Biochemist: The target is a PemK-like protein from Bifidobacteriaceae: MANNHDIPELMPVPEQLHVFDVYRMQVRFDDDPTKSRNHYVAAIVIQADDDGGVAVKLTSNPTWHRAGDVQLPEYEHAGLIHLTTARCAQLVRFLRSDLQGFTGRLSRNDAIRVANAVGEVKPEEQVWL

The starting minibinder is: MKKPVEIVSEFISENGDKLSEPLIELLDELKKDLESGDITEEDFQSYFKRLDKIKAKSSSSSKDIVKEVRSLLIKIYQIFLIIVFFND

Modelled complex:
Amino acid sequence: MANNHDIPELMPVPEQLHVFDVYRMQVRFDDDPTKSRNHYVAAIVIQADDDGGVAVKLTSNPTWHRAGDVQLPEYEHAGLIHLTTARCAQLVRFLRSDLQGFTGRLSRNDAIRVANAVGEVKPEEQVWL
Amino acid sequence: MKKPVEIVSEFISENGDKLSEPLIELLDELKKDLESGDITEEDFQSYFKRLDKIKAKSSSSSKDIVKEVRSLLIKIYQIFLIIVFFND
């Protein structure tokens, strides 16, 4: 029936990965790489043969503004349930095997917001998690 | 925002003395593909794959410039996605 909506509905990872798909995966902390927690991420590059790609970290509770942060007003389109910020300077390289599930794909407007923010981030502002 | 060809050209101009021959070839081909207007998703995937191969063969001292080229390629690809795949 209908979901409780306290957490996003998590679907199986699709056979074909697409840019701007939103996945769940563990992401390392930028200040302590020995620690990780589950985050939603938005894919910005899919590698050939759908083996993996690059994503940006999503958060619903940013404690301060970082370069490349952009709010996603249409987060519900992507299957997310809280107002979401894309941290476009925080890049995650992933393999298909890292992906725990799929919530949906960013709306066209939110995808444009992410793509523009990624393009405006300077290389020295980027952090690979 | 600058046009993709201009972004690549400026990168080559600013970093030319740090670029290895395989990176120069990759960037020159990318620039030509962008100028032609015929660049495809498959071309970008090929460029990312070539960059991974170049990184695997590179010395530790040259890996910083490879990261900068990867960041450039990601940026150009995002502009391509906006123009080509999401522009109705």
């Amino acid at each position: 029936m209908a979901n409780n909506h306290d957490i996003p509905e998590l679907m199986p990872v699709p056979e074909q990965l697409h840019v701007f798909d939103v996945y769940r995966m563990q992401v390392r902390f930028d200040d302590d790489p020995t620690k990780s927690r589950n985050h939603y991420v938005a894919a910005i590059v899919i590698q050939a043969d759908d083996d993996g790609g690059v994503a940006v970290k999503l958060t619903s509770n940013p404690t301060w503004h970082r370069a490349g942060d952009v709010q996603l007003p249409e987060y519900e389109h992507a299957g997310l349930i809280h107002l979401t910020t894309a941290r476009c300077a925080q890049l995650v390289r992933f393999l298909r095997s890292d992906l725990q599930g799929f919530t949906g794909r960013l709306s066209r407007n939110d995808a444009i917001r992410v793509a523009n923010a990624v393009g405006e981030v300077k290389p020295e502002e980027q952090v690979w998690l | 925002m600058k046009k993709p060809v201009e972004i690549v050209s400026e990168f080559i101009s600013e970093n030319g003395d740090k670029l290895s021959e395989p990176l120069i070839e990759l960037l020159d081909e990318l620039k030509k593909d962008l100028e032609s207007g015929d660049i495809t998703e498959e071309d970008f995937q090929s460029y990312f794959k070539r960059l991974d191969k170049i990184k695997a063969k590179s010395s530790s001292s040259s890996k910083d410039i490879v990261k900068e080229v990867r960041s450039l390629l990601i940026k150009i690809y995002q502009i391509f996605l906006i123009i080509v795949f999401f522009n109705d």

Structural biologist: All structures and binding effects here are computed estimates, not measurements.

Biochemist: Is the variant with S to A at binder position 71 and K to Q at 75 a downgrade?

Structural biologist: Yes, a predicted downgrade. In helix 4, S71 hydrogen-bonds to target Q126, and K75 to the backbone of target G119. The variant cannot be placed reliably, and neither substitution can be blamed alone.

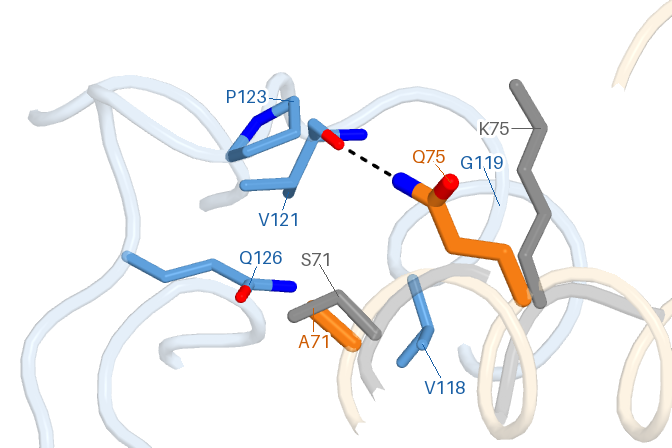
S71A and K75Q near target G119 and Q126, with old side chains gray, new ones orange and target residues blue. Each close-up shows one of several predicted models, with close polar atoms joined by dashes; the text follows the consensus of the predictions, so the two can differ.

Biochemist: Would I to T at position 74 outcompete the parent?

Structural biologist: No, it is predicted to lose. I74 in helix 4 rests against target W128. Smaller, polar threonine probably covers that ring poorly, though its placement is uncertain.

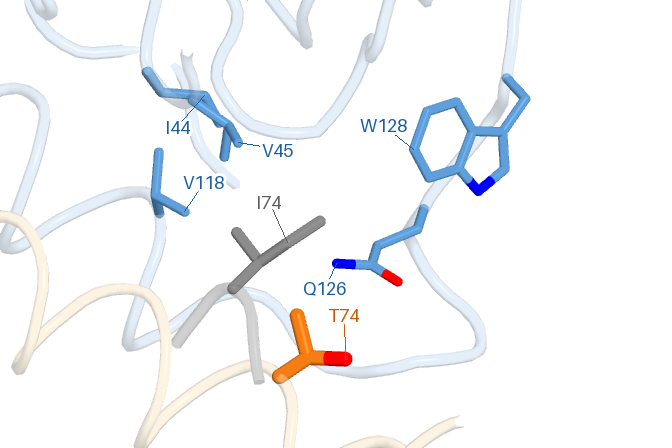
I74T with target V45, V118 and W128.

Biochemist: What happens to binding with Q to M at 78 and F to K at 86?

Structural biologist: Predicted binding rises greatly. M78 trades glutamine's hydrogen bond to the target's I44 backbone for nonpolar contact with I44, keeping A115 and V118. F86 lies against target F20 and R108, whereas K86 only grazes R108, and binder F85 gains target A111. Methionine plausibly suits that greasy patch, but the credit is shared. This becomes the parent.

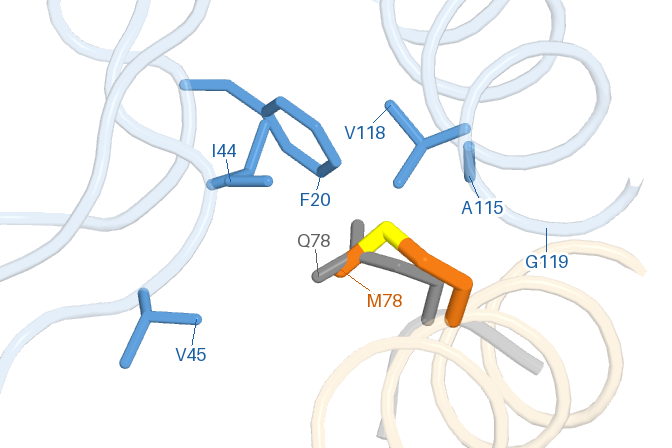
Q78M with target I44, A115 and V118.

Biochemist: Does K to R at 55 bind more strongly?

Structural biologist: Yes, in the prediction, so it carries forward. K55 in helix 3 has no stable contact. R55 approaches the likewise positive target R93, and binder D52 loses a hydrogen bond to target Q47. These contacts don't explain the gain.

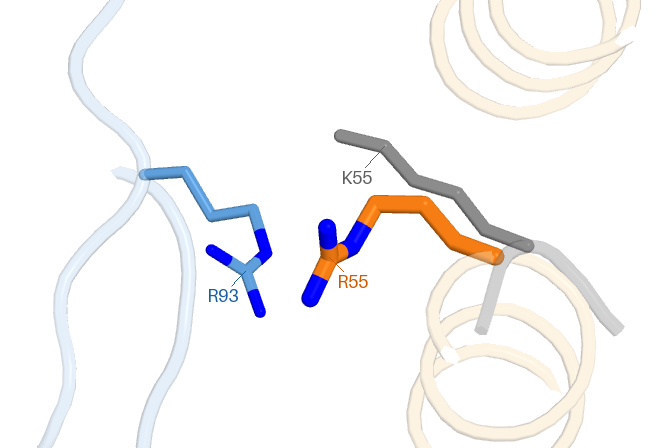
K55R with target R93.

Biochemist: Your verdict on F to K at 48 with K to Y at 75: help, hindrance or neither?

Structural biologist: A large predicted hindrance. In the parent, F48 in helix 3 covers target V45, and K75 skims target G119. No dependable binding arrangement emerges for the variant. A charge beside valine could be costly, but tyrosine may contribute.

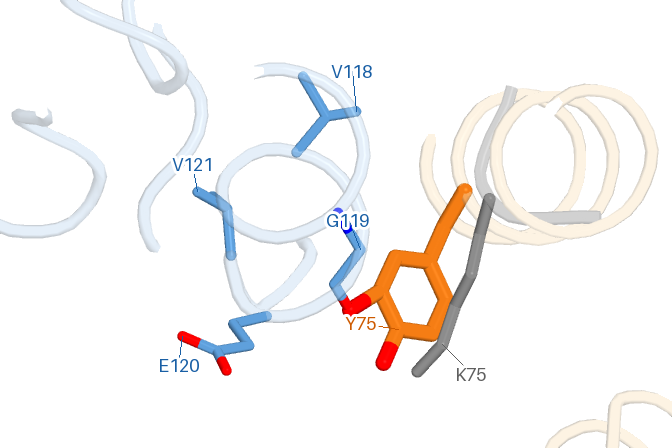
K75Y with target V118, G119 and E120.

Biochemist: Claim: F to L at 48 with S to T at 71 binds about as well as the parent. True or false?

Structural biologist: False; predicted binding is far worse. L48 still meets target V45, and T71 keeps the bond to target Q126. However, binder Q45 and K49 lose links to target A48, and K49 its salt bridge to target D51. Helix 3 may sit differently, through either substitution.

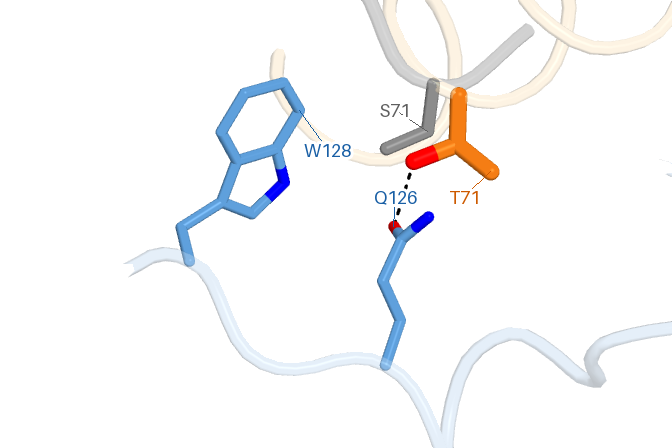
S71T with target Q126 and W128.

Biochemist: Should R to D at 70 count as a downgrade?

Structural biologist: No, a predicted upgrade, and the new parent. R70 in helix 4 puts a positive charge near target R93. D70 forms a salt bridge there and retains contact with target W128. Binder D52 loses its own bridge to R93, but turning repulsion into attraction apparently outweighs that.

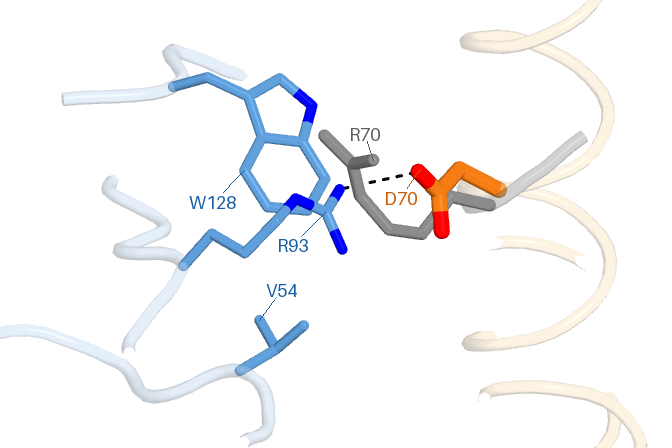
R70D with target R93 and W128.

Biochemist: Would S to A at 71, alone, outcompete this parent?

Structural biologist: Plausibly not; they are modelled as evenly matched, so the parent stays. Alanine gives up the hydrogen bond to target Q126 and touches target P123. That bond seems dispensable here.

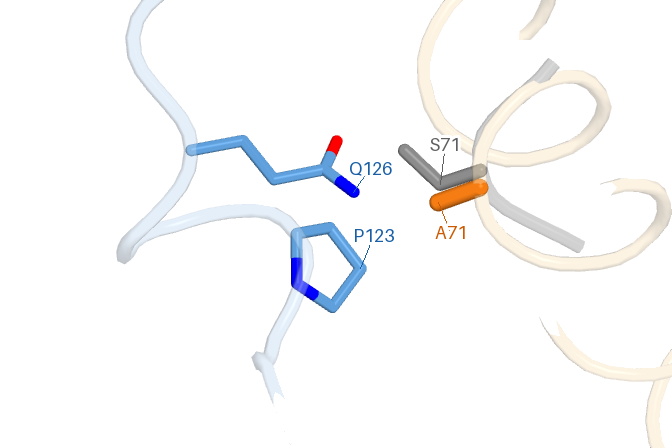
S71A with target P123 and Q126.

Biochemist: What do K to V at 75 and Y to H at 77 do to binding?

Structural biologist: It is expected to stay put. V75 loses lysine's bond to the target's G119 backbone. H77 exchanges tyrosine's contact with target V45 for a hydrogen bond to the target's I44 backbone. Losses and gains may cancel.

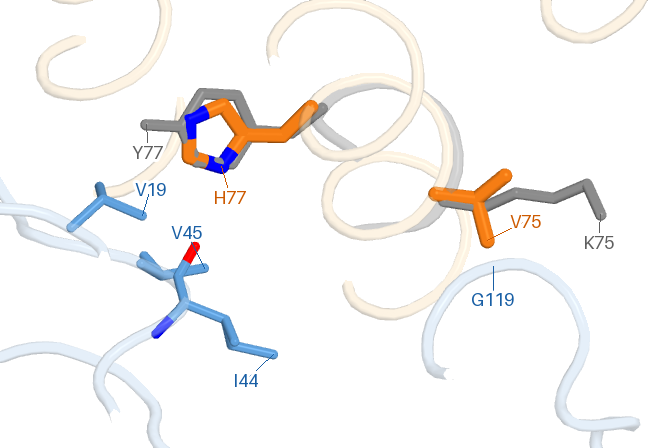
K75V and Y77H with target I44, V45 and G119.

Biochemist: Is D to L at 52 with F to L at 85 predicted to bind more strongly?

Structural biologist: No, it appears comparable. Position 52 moves from target Q47 to R93, which binder R55 stops leaning on. L85 preserves phenylalanine's contacts with target F20, A111 and I112, and its backbone bond to R108, so an aromatic ring seems optional there.

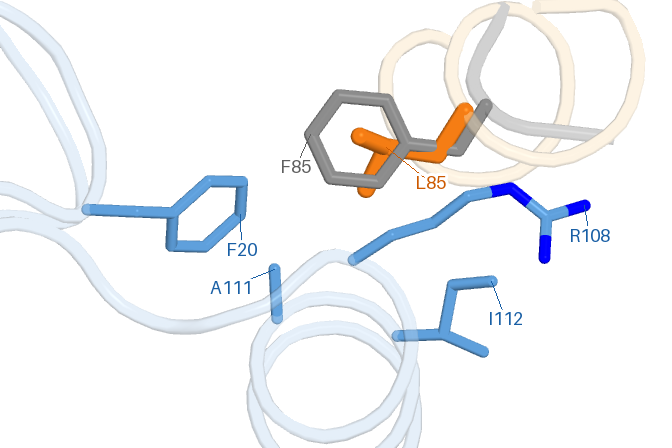
F85L with target F20, R108, A111 and I112.

Biochemist: Does I to V at 24 help or hinder?

Structural biologist: Neither, by prediction. This position lies in helix 2, and neither side chain consistently reaches the target.

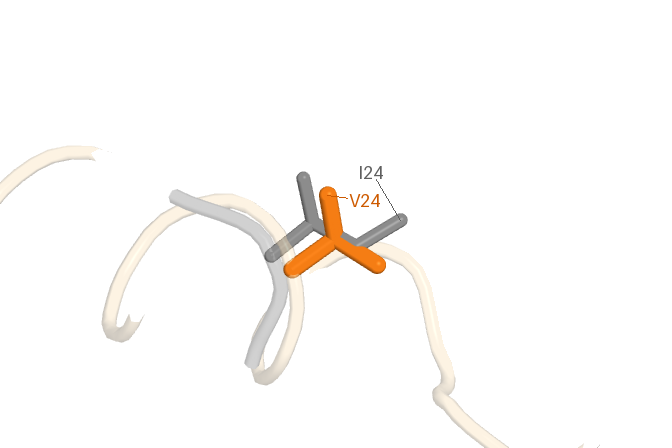
I24V, with no target residue close enough to draw.

Biochemist: Claim: Q to Y at 45 leaves binding about equal. True?

Structural biologist: False; it is modelled as worse. Q45 in helix 3 fits against target Q47 and A48, with a backbone-to-backbone hydrogen bond to A48. Y45 merely brushes target I46, and binder K49 loses salt bridges to target D49 and D51. The bulky ring probably dislodges the helix from this loop.

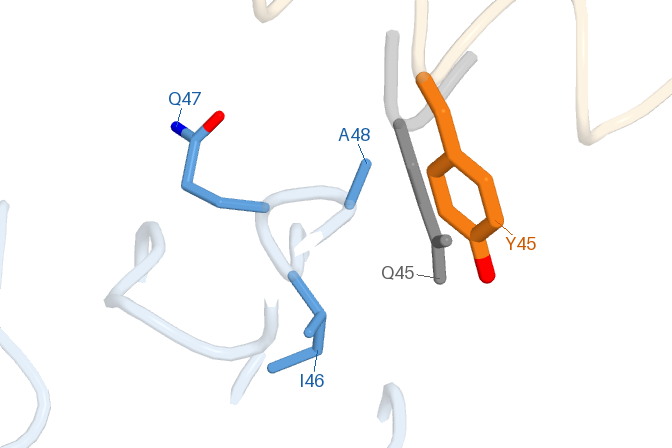
Q45Y with target I46, Q47 and A48.

Biochemist: Is I to A at 82 a downgrade?

Structural biologist: No, the prediction is essentially a lateral move. I82 in helix 4 sits against target A115 and N116, which alanine hardly reaches. Binder Q45 also loses its loop contacts, while binder K67 and S71 engage target W128, perhaps compensating.

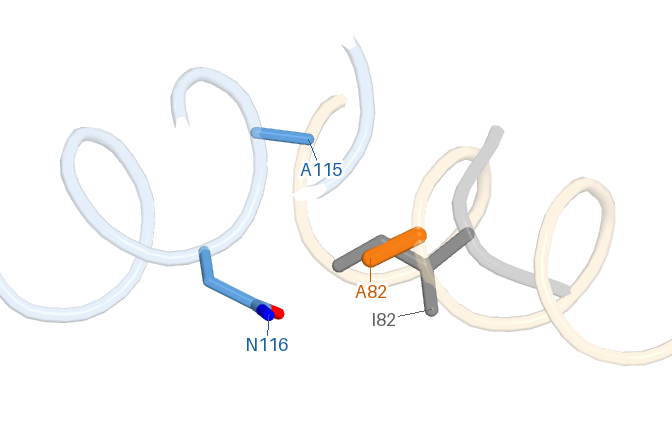
I82A with target A115 and N116.

Biochemist: Would F to N at 48 outcompete the parent?

Structural biologist: No, it is expected to lose. Asparagine scarcely reaches target V45, and binder Q45 and K49 lose contacts with the neighboring target loop. The phenyl ring may help seat helix 3, which fits the earlier variants here.

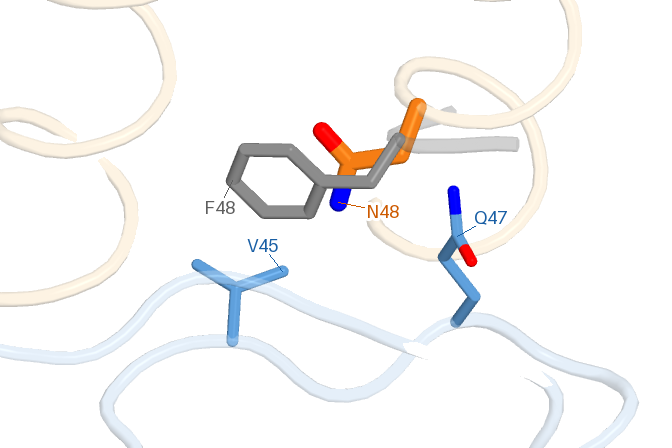
F48N with target V45 and Q47.

Biochemist: What happens with I to S at 74 and Y to H at 77?

Structural biologist: Predicted binding falls sharply. S74 abandons target W128 and only grazes V45, and binder S71 loses its bond to target Q126. H77 again swaps V45 for the I44 backbone. Since H77 is tolerated alongside V75, and T74 alone does worse, serine is the likelier cause.

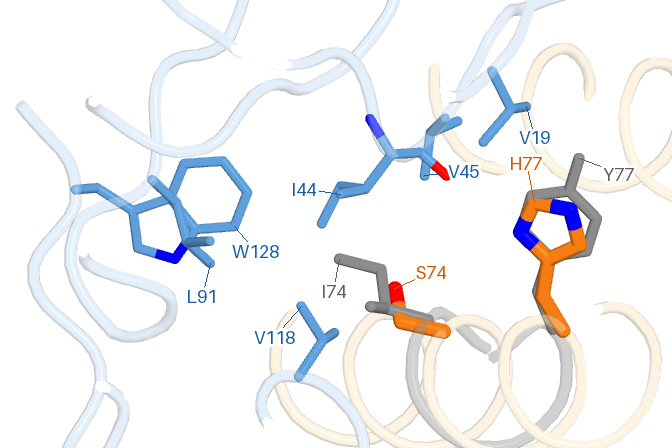
I74S and Y77H with target I44, V45 and W128.

Biochemist: Does D to E at 88 bind more strongly?

Structural biologist: No, computed binding is comparable. At the binder's tail, aspartate hardly meets target R108, while longer glutamate forms a salt bridge. An exposed, mobile ion pair may be worth little.

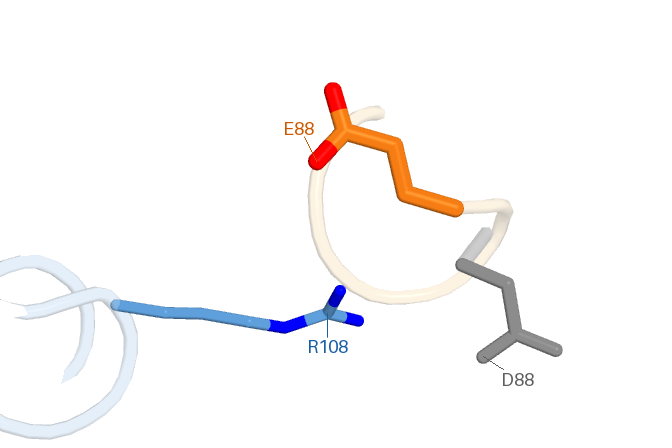
D88E with target R108.

Biochemist: And your verdict on D to E at 70?

Structural biologist: Neither help nor hindrance in the prediction. Glutamate keeps both the salt bridge to target R93 and the contact with W128, suggesting that charge matters more than length.

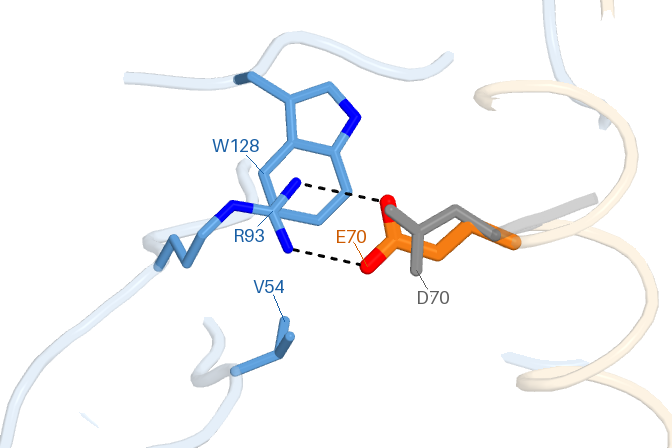
D70E with target R93 and W128.

Biochemist: Which design is best overall?

Structural biologist: The one carrying K to R at 55, R to D at 70, Q to M at 78 and F to K at 86. Its modelled interface is confident, and it is predicted to bind far better than the start: MKKPVEIVSEFISENGDKLSEPLIELLDELKKDLESGDITEEDFQSYFKRLDKIRAKSSSSSKDIVKEVDSLLIKIYMIFLIIVFKND

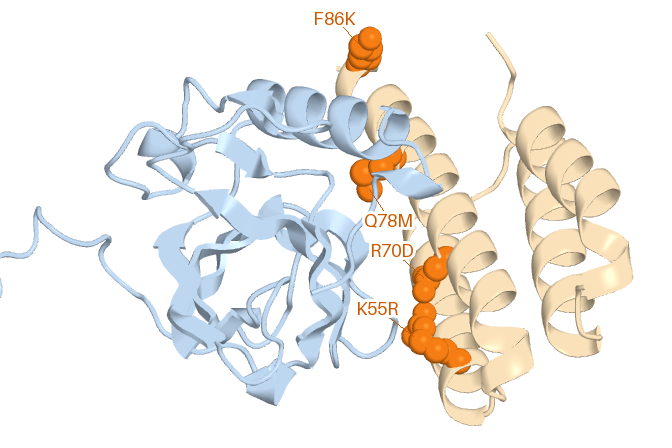
The final complex, with the target pale blue, the binder pale orange and side chains that differ from the start as orange spheres.

Biochemist: So what does this target want from a binder?

Structural biologist: The predictions favor a largely nonpolar face on helix 4: I74 against target W128, M78 against I44, A115 and V118, and phenylalanine or leucine at 85 against F20, A111 and I112. M78's support comes only in combination with K86. Binder L81 also meets target V19 and F20, but is untested. Position 70 favors either acidic residue, facing target R93.

On helix 3, the predictions favor F48 over target V45, Q45 beside the target's Q47 and A48, and arginine at 55, for unclear reasons. The untested K49 pairs with target D49 and D51. Binder positions 24, 71, 82 and 88 tolerate the single substitutions tried.

They disfavor small polar residues at 48 or 74, tyrosine at 45 and arginine at 70.